Mutating a nanobody against a DUF4160 domain-containing protein

The starting design was a 119-residue nanobody with no reliably predicted way of sitting on its target, a DUF4160 domain-containing protein from Gemmatimonadota. All structures and binding effects described here were computed, not measured.

Target: MAVWKQIIAGCEVKIHNVDHRPPHCHAVVVGRDLRIDLRTLEVLNPPPKQLPPPLLRGLAECQAELLGAWDRVKVVPSGSSPGVW

Starting nanobody: EVQLVESGGGLVQPGGSLRLSCAASGRTSGLFNAGWFRQAPGQEREFVALIIWTSGVTDYSDSAKGRFTISRDNAKNTVYLQMNSLKPEDTGVYFCAALILDGLPGYYWGQGTQVTVSS

Computed backbone of the complex, before any changes:
């Protein structure tokens, strides 16, 4: 399930409705599922950190919308804090 | 191609304030966003604040919300971080970062400025 989903530079990009910090989206690029930091637009995993330039430009152009969509995500702890509720 | 120069760091007592500046020079026409990150000794660099240059939309880490304010001056290609109610855990090297989308696209980083909060 996703709070946000679009095709950008030929890649499906989505933000999951339940996920953990940092704010990120998922994109499938040539069969690889990338986790992309919404604040830096760098790949969190898998390496390499750099996005293909067309995807980087497309994400940057809607970055405000992506950050806004992250506010609708149910954020869960990444295994360190039971106090999220 | 793009150079980022931070200033404004220093020693301050708990509860005090500092204002950091980051001036961008060189090929700045593709400047898309700018932000601040910090790194304490023995820790990974962490996000503090971000501003999207074109829209002015801001985002903050949980630790920065309510205490820090990021802003920009378009004419000077300068981003600022106003830090209020400083705590010892805010101590670290503060780095400016900017995303450039034209020419050689990517994130560019400054040299860092030291912020020390201690009694």

Each mutant was built on the template, meaning the best design so far, and compared with it. Mutations are always in the nanobody, and numbering is sequential along each chain rather than by an antibody scheme.

L99M, in CDR3, left predicted binding about the same. Met99 lay against the target's Leu41 and Leu56, a reasonable setting for a flexible hydrophobic side chain, but the mutation was not kept.

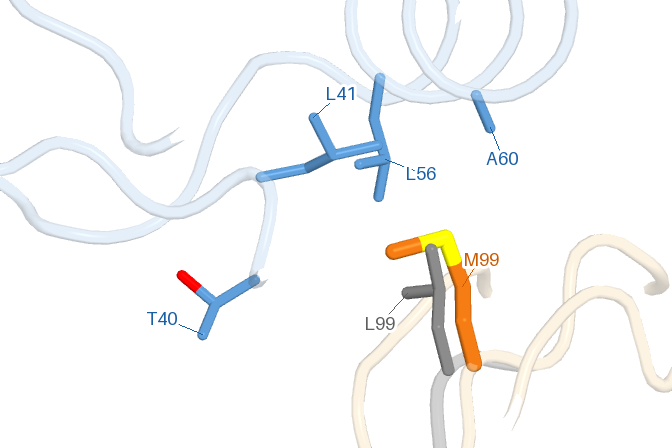
L99M near target Leu41 and Leu56, with the old side chain gray, the new one orange and target residues blue. The close-ups each come from a single predicted structure, whose polar contacts are dashed; only those that persist from model to model count as bonds in the text.

F32W+N33H, in CDR1, also gave a comparable predicted binder. Trp32 touched the target's Ala60 and Glu61 and hydrogen-bonded to the Ala60 backbone, while His33 bonded to target Gln63 and the Arg39 backbone. These plausible contacts brought no clear advantage, so the template stayed.

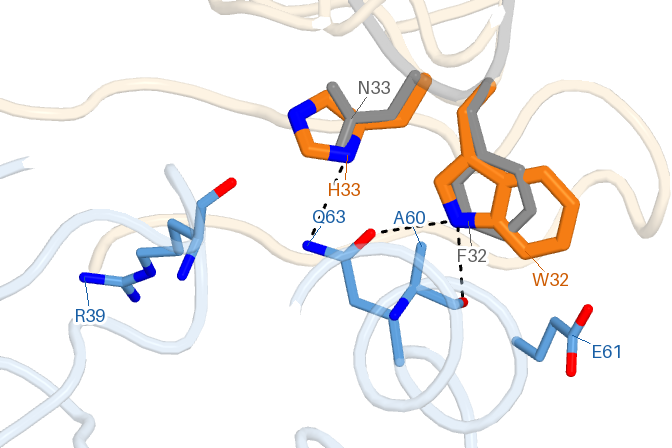
F32W+N33H with target Arg39, Ala60, Glu61 and Gln63.

L99K+Y107E made a poorer predicted binder. Both CDR3 positions became charged, which may have removed useful hydrophobic surface, but neither mutant nor template had a dependable pose to show this.

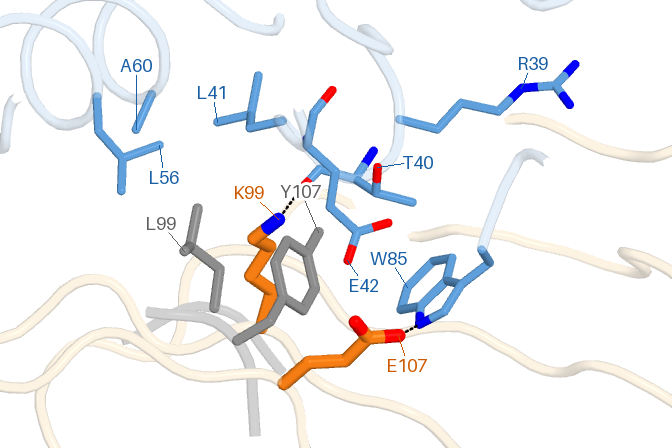
L99K+Y107E with target Thr40, Leu41, Glu42 and Leu56.

N33L+L101G+Y107F was likewise a poorer predicted binder. It removed polar groups in CDR1 and CDR3 and the whole side chain at 101. The placement remained uncertain, leaving no contacts to explain the decline.

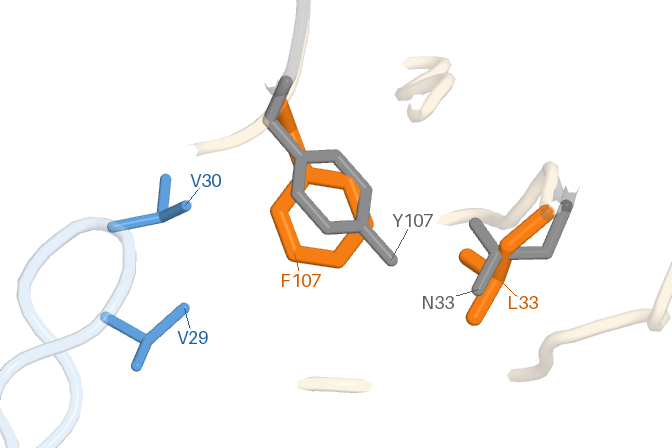
Y107F+N33L near target Val29 and Val30, with the old binder laid onto the new pose.

L50Q, in CDR2, gave a poorer predicted binder. This lone change suggested that leucine suited the position better than a polar amide, although no trustworthy pose showed why.

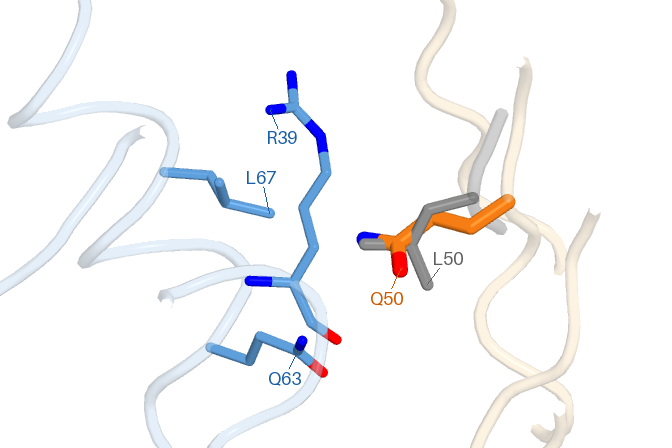
L50Q with target Arg39, Gln63 and Leu67.

With I52V+L99Y+L101F, the nanobody was again a poorer predicted binder. Shortening a CDR2 side chain and adding aromatic rings to CDR3 left the docking unresolved, and the effects could not be separated.

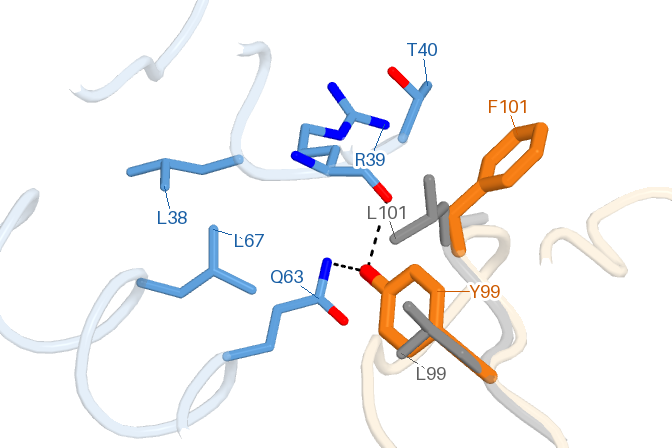
L99Y+L101F near target Arg39, Thr40, Gln63 and Leu67, with the old binder laid onto the new pose.

Y107W produced a better predicted binder and became the template. The complex now had a defined pose, with Trp107 of CDR3 resting on the target's loop residues Thr40 and Glu42 and hydrogen-bonding to the Thr40 backbone. An indole offers both a broad face and an NH donor, which probably helped anchor it on this loop.

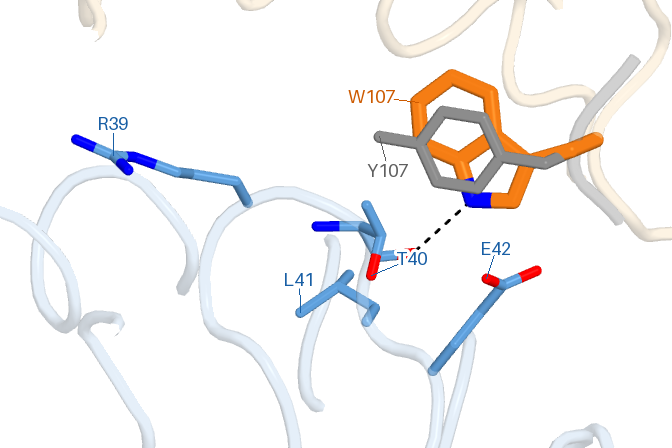
Y107W with target Arg39, Thr40, Leu41 and Glu42.

F32M+I100V+L104N was a better predicted binder, and all three mutations were carried forward. Phe32 had touched the target's Ala60, and the more flexible Met32 reached Glu61 too. Positions 100 and 104 in CDR3 made no lasting contact before or after. Elsewhere, nanobody Leu101 gained packing on target Arg57 while Leu50 lost it on Arg39, so the benefit may have come from a small shift in fit.

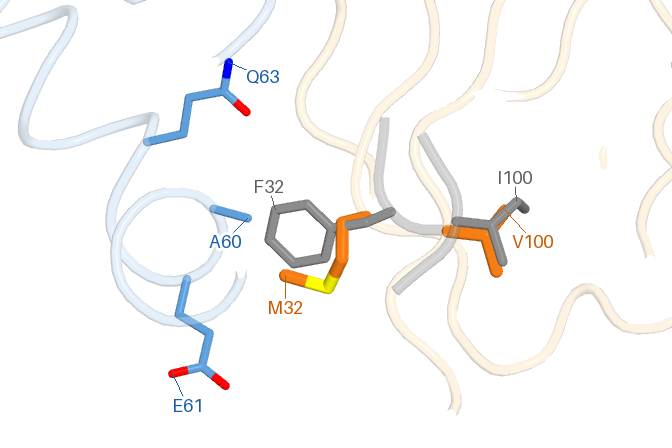
F32M+I100V with target Ala60, Glu61 and Gln63.

N33S+T54S+G103E yielded a better predicted binder and replaced the template. The smaller Ser33 kept the hydrogen bond that Asn33 had made to the target's Gln63. Positions 54 in CDR2 and 103 in CDR3 still had no consistent contact, so the interface did not explain the gain.

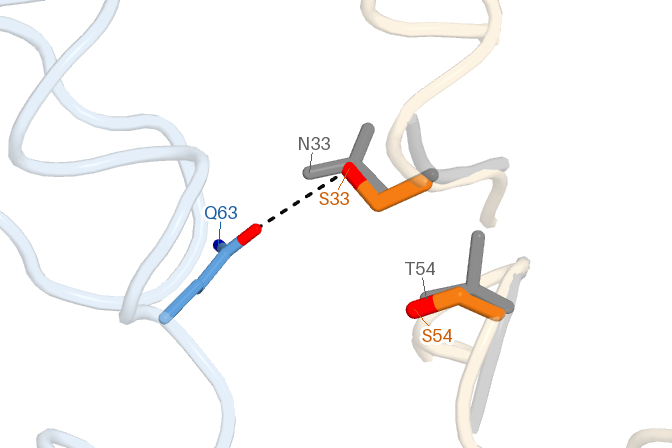
N33S+T54S with target Gln63.

S33L+L50I+L101F was a far poorer predicted binder and lost the defined pose. Leucine at 33 could not reproduce serine's bond to target Gln63. Leu50 had only grazed the target's Arg39, Gln63 and Leu67, whereas Leu101 had nestled against its helical Leu56, Arg57 and Ala60. A rigid ring may have fitted badly there, but any of the three changes could have contributed.

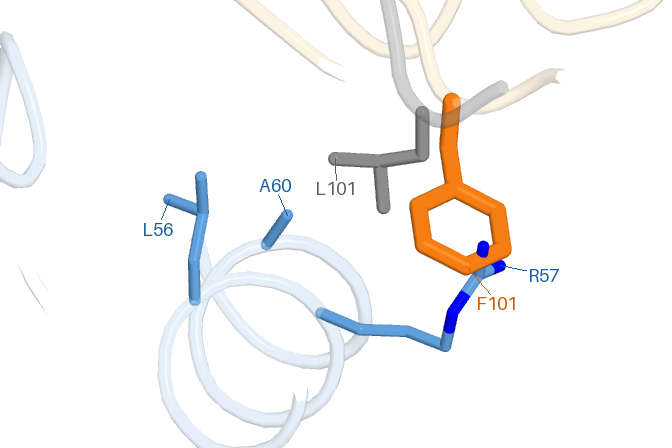
L101F with target Leu56, Arg57 and Ala60, the mutant laid onto the earlier design's pose.

G30S+M32A+D102S was about as good a predicted binder as the template and was not kept. Asp102 had brushed the target's Arg57, and Ser102 hydrogen-bonded to it through the nanobody backbone. However, Ala32 gave up methionine's packing on target Ala60 and Glu61, and the Ser33 bond to Gln63 and Leu101 packing on Arg57 disappeared. Position 30 stayed out of steady contact. Gains and losses may have cancelled.

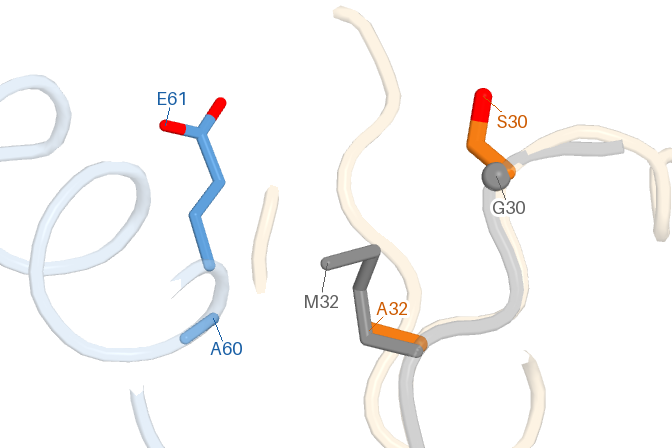
M32A+G30S with target Ala60 and Glu61.

M32F+I52V+V57R proved a far poorer predicted binder. Positions 32 and 52 kept their partners. In CDR2, Val57 had touched the target's Ala64, and the replacing arginine added packing on Leu67, a bond to its backbone and a salt bridge with target Asp71. Nanobody Leu101 lost its hold on target Arg57, but the contacts hardly explained so large a drop. An added salt bridge was no guarantee of improvement.

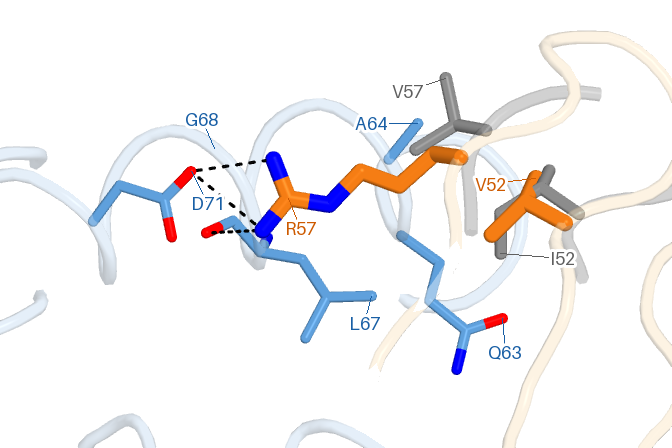
V57R+I52V with target Gln63, Ala64, Leu67 and Asp71.

D59E+L99Y+D102L also gave a much poorer predicted binder, with no reliable pose. Asp59 in CDR2 had formed a salt bridge with the target's Arg39 and leaned on Leu67. Leu99 had lightly touched target Leu41, Ala60 and Gln63, and Asp102 had skimmed Arg57. Glutamate's extra length or tyrosine's bulk may have upset the fit, though no mutation was isolated.

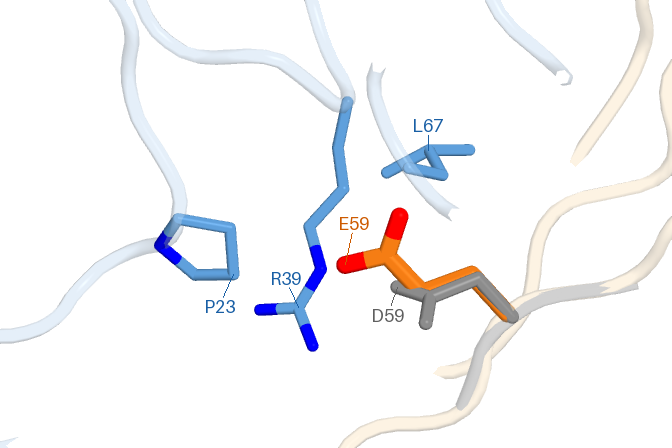
D59E with target Arg39 and Leu67, the mutant laid onto the earlier design's pose.

L31I+M32A+D102S was a better predicted binder and became the template. Ala32 kept only a faint touch on target Ala60, Ser102 again made its backbone bond to target Arg57, and Ser33 lost its bond to Gln63. Unlike in G30S+M32A+D102S, Leu101's packing on Arg57 was not lost. Neither position 30 nor 31 held a steady contact, so the difference between these mutants may have reflected the shape of CDR1.

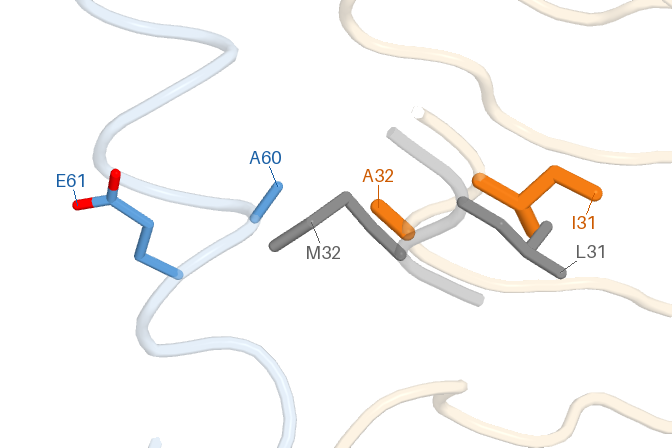
M32A+L31I with target Ala60 and Glu61.

I52Q made a far poorer predicted binder. Gln52 retained isoleucine's packing on the target's Gln63 and Ala64 and even added a hydrogen bond to Gln63. This spot on the helix probably preferred a compact nonpolar side chain, since burying an amide can cost more than a hydrogen bond repays.

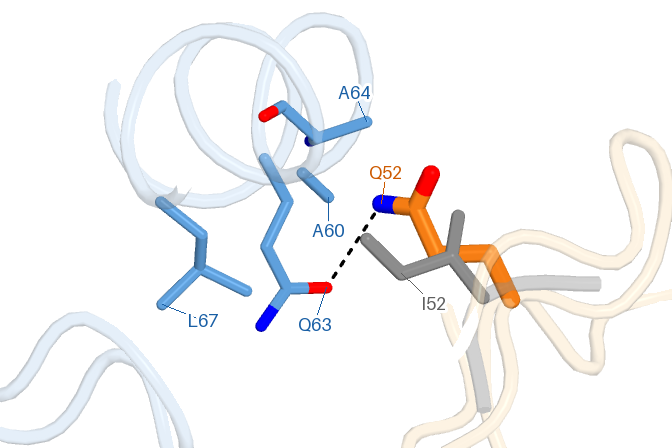
I52Q with target Ala60, Gln63, Ala64 and Leu67.

D59S+P105Q was a much poorer predicted binder too. Ser59 still touched target Leu67 but could not form the salt bridge with Arg39. Gln105 in CDR3 kept proline's contacts with target Pro53 and Leu56, yet the backbone bonds from nanobody Tyr60 to Arg39 and Ser102 to Arg57 vanished. Losing the charge, proline's rigidity or both may have loosened the interface.

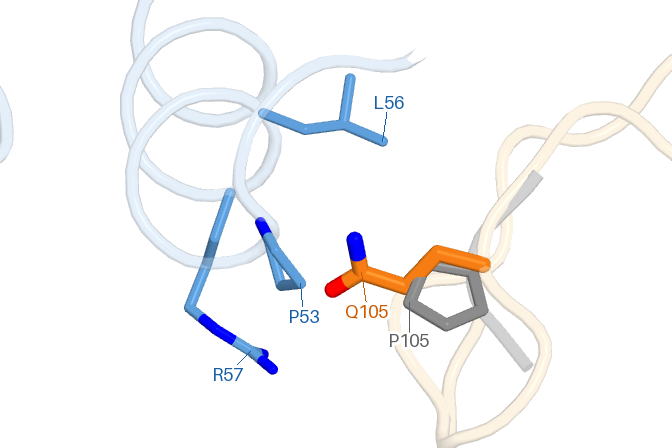
P105Q with target Pro53, Leu56 and Arg57.

A34V+I52V gave a better predicted binder and was kept. Val52 packed on target Gln63 and Ala64 as isoleucine had, and nanobody Ser33 regained its bond to Gln63. Val34 made no steady contact but may have helped position its CDR1 neighbor. I52V had also appeared in poorer mutants, so it could not be credited alone.

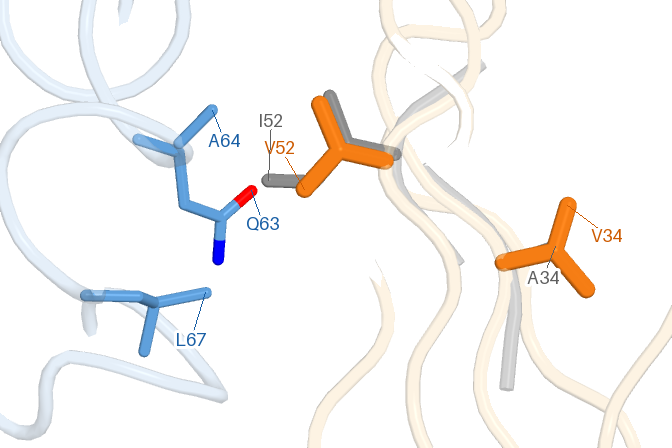
I52V+A34V with target Gln63, Ala64 and Leu67.

That mutant was the best overall, a far better predicted binder than the start, with a confidently modelled interface. Relative to the start it carried L31I+F32A+N33S+A34V+I52V+T54S+I100V+D102S+G103E+L104N+Y107W.

Final nanobody: EVQLVESGGGLVQPGGSLRLSCAASGRTSGIASVGWFRQAPGQEREFVALIVWSSGVTDYSDSAKGRFTISRDNAKNTVYLQMNSLKPEDTGVYFCAALVLSENPGWYWGQGTQVTVSS

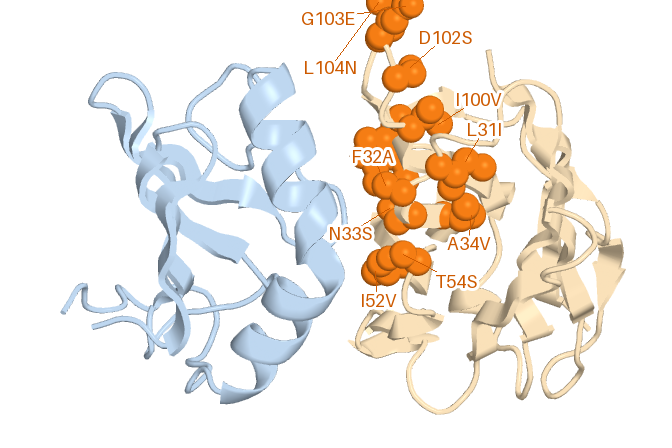
The final complex, with the target pale blue, the nanobody pale orange and side chains that differ from the start as orange spheres.

On the target's loops, the predictions favored tryptophan at nanobody position 107, against Thr40 and Glu42, the only gain traced to a single mutation. They also favored keeping Asp59 paired with target Arg39. The nanobody framework completed this side, with Phe47 and the Tyr60 backbone on Arg39, Phe37 on Thr40, and Asp62 in a salt bridge with Arg21.

On the target's helical surface, the predictions favored modest nonpolar side chains: nanobody Val52 on Gln63 and Ala64, Val57 on Ala64, Leu99 on Leu56, Leu101 on Arg57 and Ala60, and Pro105 on Pro53. Small polar residues fitted alongside, with Ser33 bonding to target Gln63 and the Ser102 backbone to Arg57.

The clearest thing to avoid was glutamine at nanobody position 50 or 52. Aromatic rings at 99 or 101, leucine at 33, arginine at 57 and replacements for Asp59 or Pro105 also appeared only in poorer predicted binders, though always alongside other changes. Extra hydrogen bonds and salt bridges did not by themselves mark a better design.